Swapping side chains on a nanobody against a bacterial YdhG-like protein

The surface covered by the nanobody lay across several strands of the target, a bacterial YdhG-like domain-containing protein, and took in neighboring loops and the edge of a helix. All structures and binding changes here came from computer prediction, with nothing measured at the bench.

Target: MPENKTQPTKESATAFLNKIQDPRLREDCLALLKMMQSVSKERPVMWGSAIVGFGTYHYVYESGREGDTVVIGFSPRKQNIAIYMMCGLEKVKDELANLGKHETGKGCLYIKSLNDVNKAVLKKLLAKAFKEVRKKQT

Starting nanobody: EVQLVESGGGLVQPGGSLRLSCTASGMFARLLAMGWYRQAPGNQRELAATITDDGFTNYADSVKGRFTISRDKNTVYLQMNSLKPEDTAVYYCHLLVLDFGGAFPSYWGQGTQVTVSS

Predicted complex (target, then binder):
Amino acid sequence: MPENKTQPTKESATAFLNKIQDPRLREDCLALLKMMQSVSKERPVMWGSAIVGFGTYHYVYESGREGDTVVIGFSPRKQNIAIYMMCGLEKVKDELANLGKHETGKGCLYIKSLNDVNKAVLKKLLAKAFKEVRKKQT
Amino acid sequence: EVQLVESGGGLVQPGGSLRLSCTASGMFARLLAMGWYRQAPGNQRELAATITDDGFTNYADSVKGRFTISRDKNTVYLQMNSLKPEDTAVYYCHLLVLDFGGAFPSYWGQGTQVTVSS
């Protein structure tokens, strides 16, 4: 019965984002959705209660624990946007150096607004992050 | 091992109130979100409310204005006011985390029954 672990939900990612009250955050999240869709060629899907995700990676840990997770994705937050990458931040450290204003913590990338970053660098960063996980999948 | 312990369900009359709670324990790198999903007989499980680690909330349209989600560290609460028979369901606590391997697993509580009946 492994299909009940971490799974995408049927809730529309666009419907979720359109509920955001702050118009700047909503516009940034909708733009980020389009950017991630463009670089991944994947449909946006909701993962759990908060992640808009693109692509699926099946992991199997040495302990035998396994499941599915997003390849890249993001979550709106009260004061920033969290950007998630299954490949980890070390794989994109050169792109991070040229990204513009951001924070990192425990494997997550945070930006306050798309206006604080170089969008071409962000797109390159996300494309690299997506390709790195695809290499693991062969 | 990550565990979720739920409480607060029960039987209540229409117009009444209940408060659900759920505490997460175990090892993970970071809590990302907690929330409540519900499932009525014959239906699919649906989101009722969610809250991120920094307090960003999302509610289903069917409960907005009547339910309030809040969180204190690893404990999430759902205050359910103005309950209707349509709110009758099993309510499942949900936890979304970053694990130490870089994945984003979900964990589910055992479910607690909420019954709204005359």

Numbering runs sequentially along each chain, without an antibody scheme. Swapped residues belong to the binder, and the residues they touch belong to the target. Each mutant was built on and compared with the current lead, initially the starting nanobody.

Mutant 1 had threonine in place of Phe56 in CDR2, and isoleucine in place of both Leu96 and Phe104 in CDR3. Phe56 had rested on Pro76, Arg77 and Lys78, Leu96 on Ile51, and Phe104 on Ile51, Val70 and Tyr84. Checked in silico, this looked like a downgrade. The pose shifted, and both isoleucines kept the old partners, but Thr56 found no steady contact, making the missing ring at 56 a plausible cause.

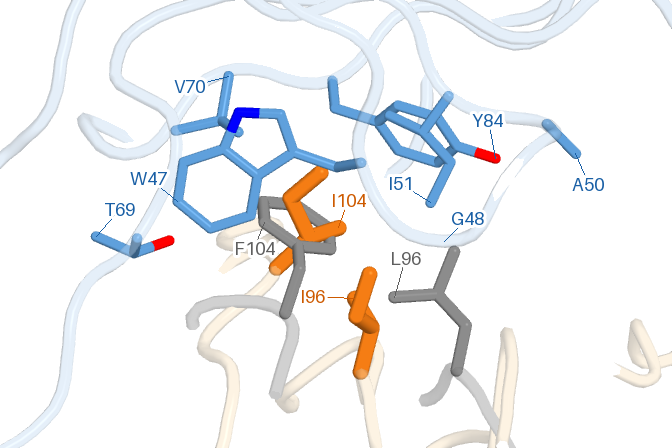
Isoleucine in place of Phe104 and Leu96 near target Trp47, Ile51, Val70 and Tyr84, with old side chains gray, new ones orange and target residues blue. In every panel, a dashed line is a polar contact in that particular model; only those that persist from model to model count as bonds in the text.

Mutant 2 carried serine in place of Thr52, glutamate in place of Asp54 and arginine in place of Gly101. Thr52 and Gly101 had only grazed the target, while Asp54 had formed a salt bridge with Arg77 and a hydrogen bond to the Lys78 backbone. Predicted binding worsened sharply. No reliable pose emerged. Glutamate's extra length may have spoiled that pairing, though either other swap could have been responsible.

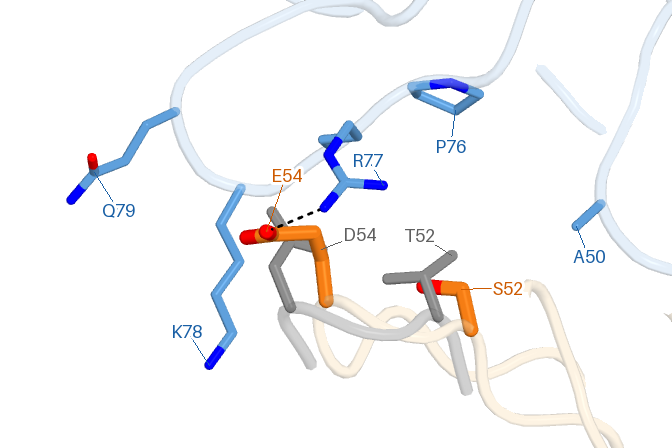
Glutamate in place of Asp54 and serine in place of Thr52, near target Pro76, Arg77 and Lys78.

Mutant 3 combined valine in place of Thr52, which had brushed Pro76, with threonine in place of Phe56, which had covered Pro76 through Lys78. The modelled complex seemed much more loosely bound. Its pose was uncertain, and suspicion again fell on the lost ring, although the valine might have contributed.

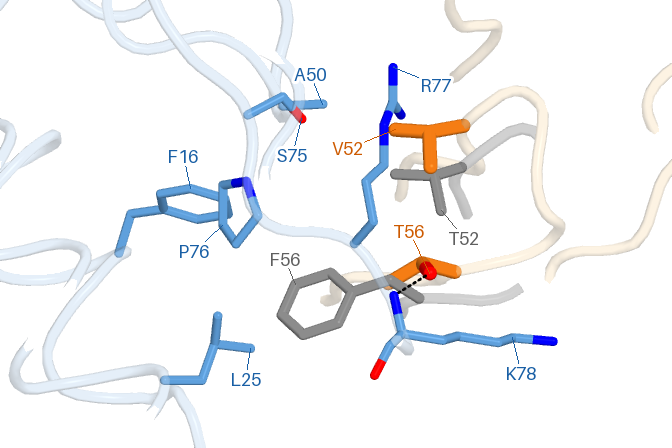
Threonine in place of Phe56 and valine in place of Thr52, near target Phe16, Pro76, Arg77 and Lys78.

Mutant 4 put phenylalanine in place of Leu98 and valine in place of Ala103, both in CDR3. Leu98 had skimmed Lys106 and Cys108, and Ala103 had sat against Tyr59 and Thr69. These swaps lowered predicted affinity. Phe98 reached Tyr84 and Cys108, but Val103 kept only Tyr59, and binder Asp99 lost its salt bridge to Arg65. The added bulk may have nudged the loop off its polar contacts.

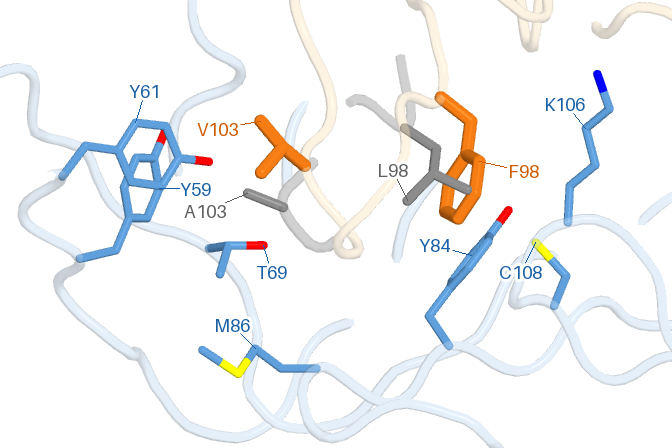
Valine in place of Ala103 and phenylalanine in place of Leu98, near target Tyr59, Thr69, Tyr84 and Cys108.

Mutant 5 introduced tyrosine in place of Leu32 in CDR1, glutamate in place of Gly102 and isoleucine in place of Ala103. Leu32 had leaned on Tyr84, Gly102 had grazed Tyr61 and Met86, and Ala103 had touched Tyr59 and Thr69. Modelled binding improved, and this became the current lead. In a shifted pose, Glu102 lay against Met86 and bonded to Thr69 through its backbone, Ile103 met Tyr59, and Tyr32 had no steady partner. Binder Arg30 moved clear of the like-charged Arg77. The gain could not be assigned to any one swap.

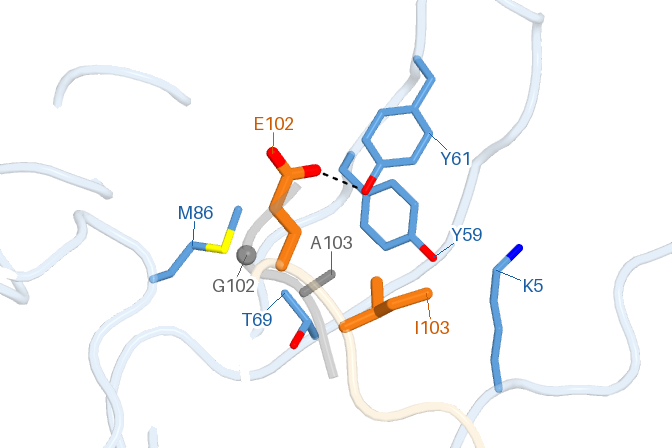
Isoleucine in place of Ala103 and glutamate in place of Gly102, near target Tyr59, Thr69 and Met86.

Mutant 6 had only threonine in place of Phe56, whose ring now touched Phe16, Ile20 and Leu25 as well as Pro76 through Lys78. In silico, it looked like a severe downgrade. No dependable pose remained. This isolated swap suggested that threonine was too small and polar to fill that largely hydrophobic patch.

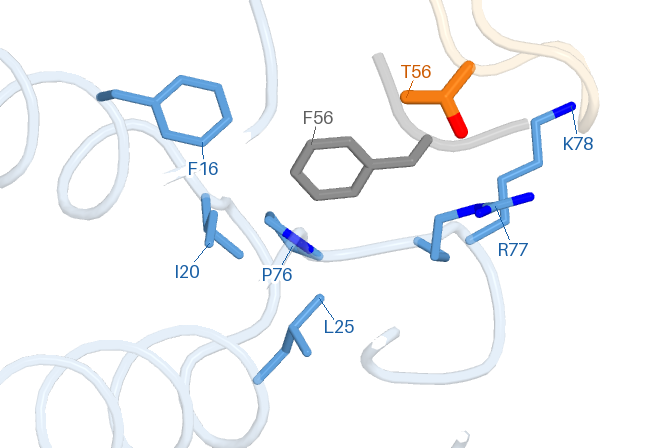
Threonine in place of Phe56, near target Phe16, Ile20, Leu25 and Pro76.

Mutant 7 used tryptophan in place of Leu31, isoleucine in place of Leu98 and methionine in place of Phe100. Leu31 had contacted Tyr110, Leu98 had touched Ile51 and bonded to Tyr84 through its backbone, and Phe100 had lacked a steady partner. Computed binding fell steeply. Neither Trp31 nor Met100 held onto the target, and Ile98 merely rested on Tyr84. Losing the Tyr110 contact and the backbone bond may both have mattered.

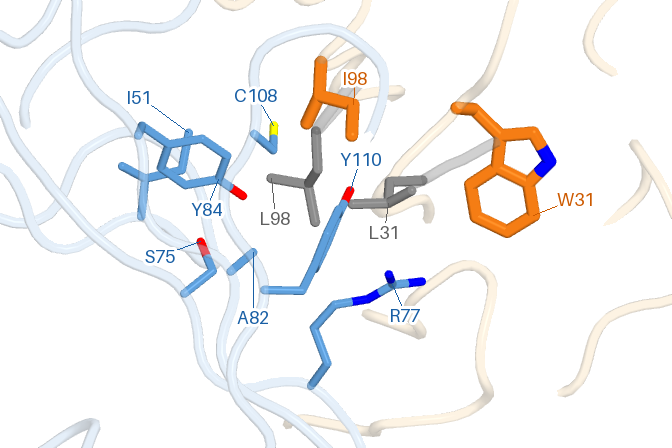
Isoleucine in place of Leu98 and tryptophan in place of Leu31, near target Ile51, Tyr84 and Tyr110.

Mutant 8 had isoleucine in place of Leu96, phenylalanine in place of Ile103 and leucine in place of Phe104. Leu96 had touched Thr6, Ala50 and Ile51, Ile103 had met Tyr59, and Phe104 had covered Ile51, Val70 and Tyr84. The predicted complex seemed more loosely bound. Phe103 stayed on Tyr59 and Ile96 lost Ala50, while Leu104 moved over to Thr6, Trp47 and Thr69. Leaving the ring's hydrophobic site probably contributed.

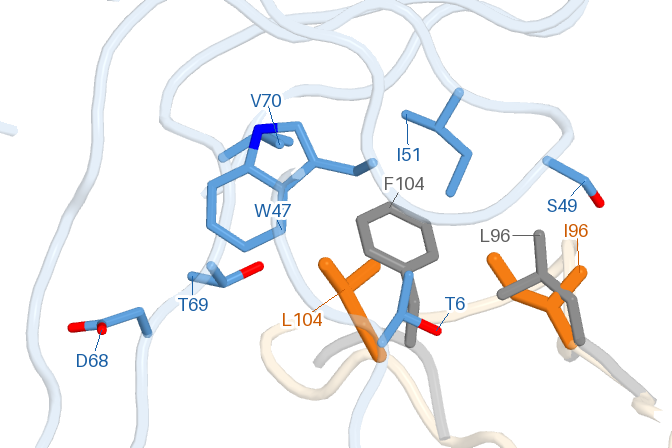
Leucine in place of Phe104 and isoleucine in place of Leu96, near target Thr6, Trp47, Ile51 and Thr69.

Mutant 9 put valine in place of Pro105, a CDR3 residue that had hardly touched Asn4 and Thr6. The swap raised predicted affinity and was kept in the current lead. The pose shifted, Val105 settled against Tyr59, and binder Arg30 bonded to the Lys106 backbone, despite nearing Arg77 again. Removing proline's backbone constraint may have let the loop bring a small hydrophobic group onto the tyrosine.

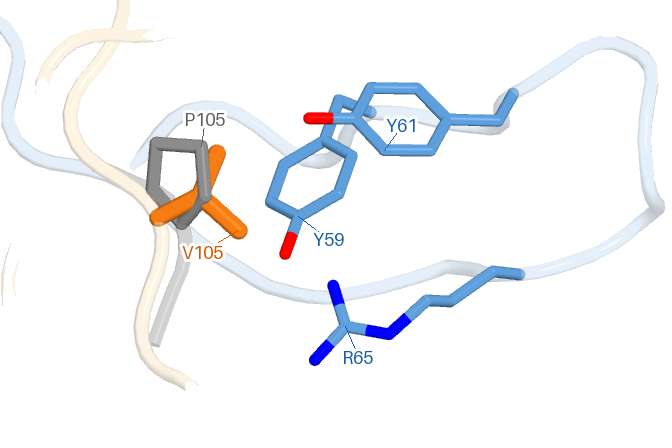
Valine in place of Pro105 near target Tyr59, Tyr61 and Arg65, with the old binder laid onto the new pose.

Mutant 10 paired glutamine in place of Asp54, the salt-bridge partner of Arg77, with phenylalanine in place of Val105, which had rested on Tyr59. When these entered the current lead, modelled binding declined greatly. The pose could not be trusted. Lost charge at 54 or crowding at 105 could have explained it.

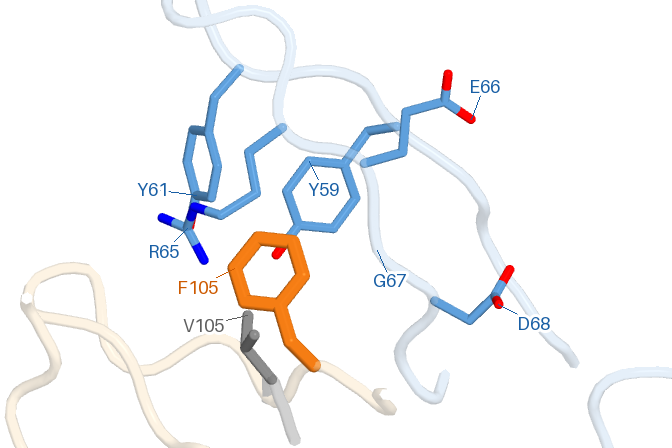
Phenylalanine in place of Val105, near target Tyr59, Tyr61 and Arg65.

Mutant 11 had glycine in place of Glu102, restoring the original residue, and glutamine in place of Tyr107. Glu102 had bonded to Tyr84 through its backbone, and Tyr107 had lain against Arg65. Checked computationally, the pair looked like an upgrade and became the current lead. Gly102 kept the backbone bond, suggesting that glutamate's side chain was dispensable. Gln107 hydrogen-bonded to Asn4, a natural match between amides, though its share of the gain was not isolated.

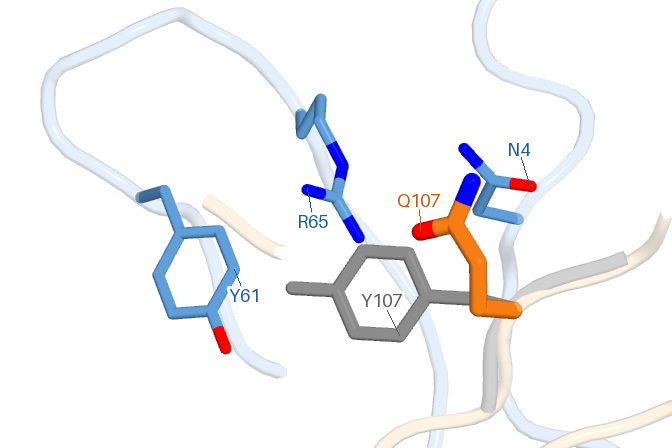
Glutamine in place of Tyr107, near target Asn4, Tyr61 and Arg65.

Mutant 12 carried alanine in place of the binder's own Tyr59, phenylalanine in place of Ile103 and leucine in place of Phe104. That CDR2 tyrosine had bonded to Lys19 through its backbone. Ile103 had touched target Tyr59, Thr69 and Met86, and Phe104 had covered Ile51 and Tyr84. Predicted binding worsened markedly. Ala59 only brushed Lys19, and binder Arg30 lost Lys106. Yet Phe103 added Tyr57 and Tyr61, and Leu104 kept the old partners, so the contacts explained the drop poorly.

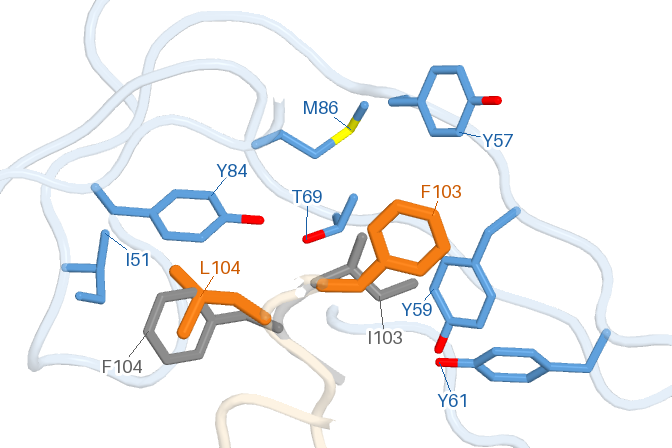
Leucine in place of Phe104 and phenylalanine in place of Ile103, near target Ile51, Tyr59, Tyr61 and Tyr84.

Mutant 13 had leucine in place of Ile103, which had sat among target Tyr59, Thr69 and Met86. The modelled complex seemed about as tightly bound, and the current lead kept isoleucine. Leu103 lost Thr69 but held Tyr59 and Met86, suggesting that either branching pattern suited this hydrophobic spot.

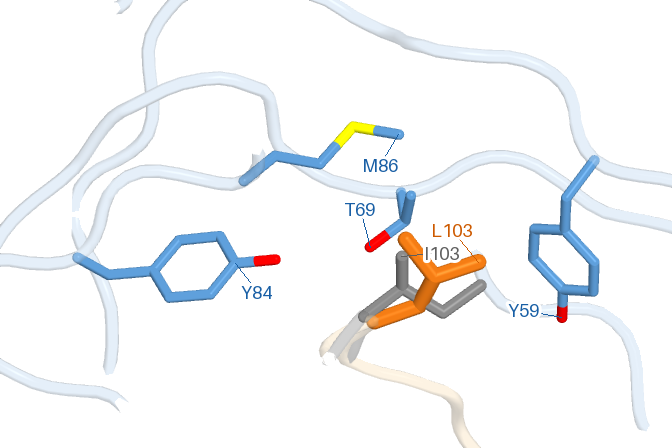
Leucine in place of Ile103, near target Tyr59, Thr69 and Met86.

Mutant 14 put asparagine in place of Leu98, by then only lightly touching Tyr84, Lys106 and Gly107. This lowered predicted affinity drastically. No credible pose was found, which such faint contacts did not explain. Leucine may have supported the shape of CDR3, consistent with the earlier setbacks involving phenylalanine and isoleucine there.

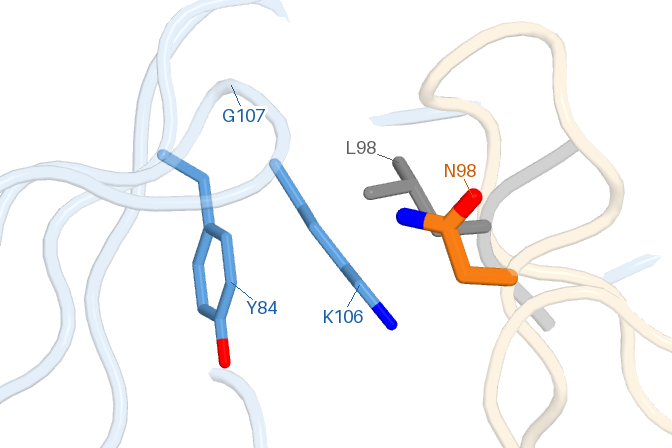
Asparagine in place of Leu98, near target Tyr84, Lys106 and Gly107.

Mutant 15 combined glutamine in place of Asp54, still paired with Arg77, and glycine in place of binder Tyr59, whose backbone had bonded to Lys19. With both introduced, computed binding declined sharply. The nanobody had no well-defined pose. Neutralizing the aspartate was again suspect, but glycine could also have loosened the end of CDR2.

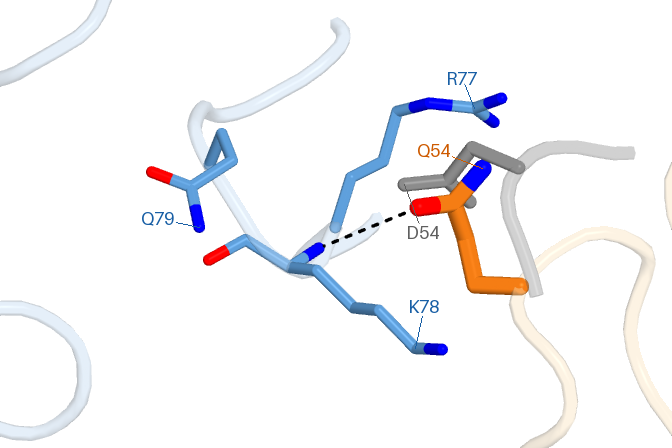
Glutamine in place of Asp54, near target Arg77, Lys78 and Gln79.

Mutant 16 had histidine in place of Phe104, which had covered Ile51 and Tyr84 and bonded to Thr69 through its backbone. In silico, this looked like a major downgrade. No convincing pose survived. Histidine's smaller, polar ring probably suited this hydrophobic site poorly.

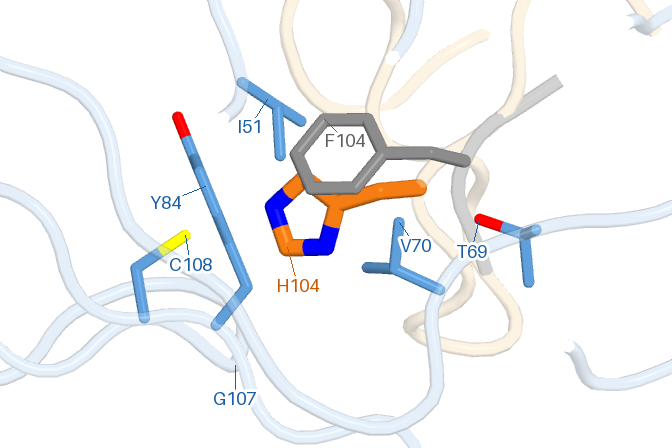
Histidine in place of Phe104, near target Ile51, Thr69, Val70 and Tyr84.

Mutant 17 put leucine in place of both Tyr32 and Asp54. Tyr32 had come to rest on Ile51 and hydrogen-bond with Ser75 and Arg77, while Asp54 had held Arg77 and the Lys78 backbone. Predicted binding worsened substantially. The pose shifted, Leu32 barely reached the target, and Leu54 lay against Arg77 and Lys78 without polar bonds. Hydrophobic contact apparently could not replace the bonding around Arg77.

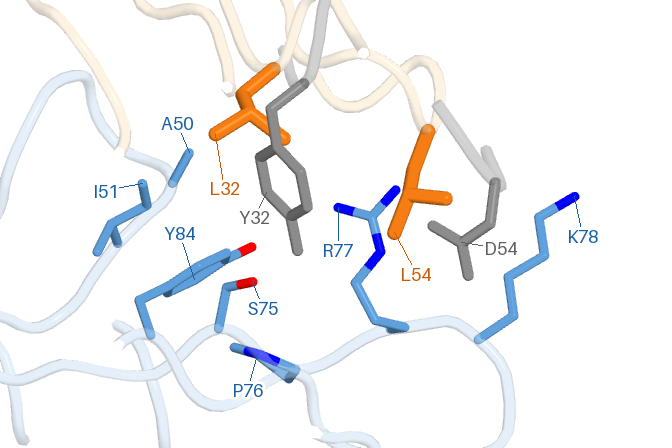
Leucine in place of Tyr32 and Asp54, near target Ile51, Ser75, Arg77 and Lys78.

The best design was mutant 11, with a confidently modelled interface and far better predicted binding than the start. It carried tyrosine in place of Leu32, isoleucine in place of Ala103, valine in place of Pro105 and glutamine in place of Tyr107.

Final nanobody: EVQLVESGGGLVQPGGSLRLSCTASGMFARLYAMGWYRQAPGNQRELAATITDDGFTNYADSVKGRFTISRDKNTVYLQMNSLKPEDTAVYYCHLLVLDFGGIFVSQWGQGTQVTVSS

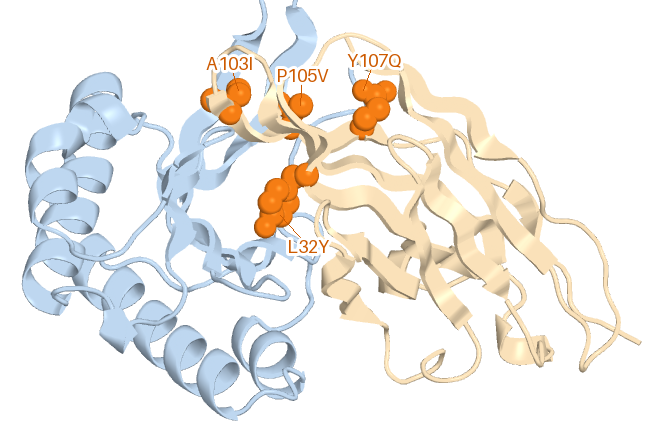
The whole final complex, with the target pale blue, the binder pale orange and side chains that differ from the start as orange spheres.

For this target, the predictions favored phenylalanine at binder position 56, against Phe16 and Pro76, and at 104, against Ile51 and Tyr84. They also favored leucine at 98, isoleucine or leucine at 103, and valine at 105, the last two positions lying on target Tyr59. Around Arg77, they preferred aspartate at 54, beside the untested binder Asp53, and a hydrogen-bonding tyrosine at 32. Glutamine at 107 suited Asn4. The evidence for 32, 54 and 107 came only from combined swaps.

The clearest things to avoid were polar replacements at binder positions 56, 98 and 104, each of which alone sharply weakened predicted binding. Mutants that lengthened or neutralized 54, shrank 59, made 104 aliphatic or put rings at 103 or 105 also fared worse in the models, though always alongside other swaps.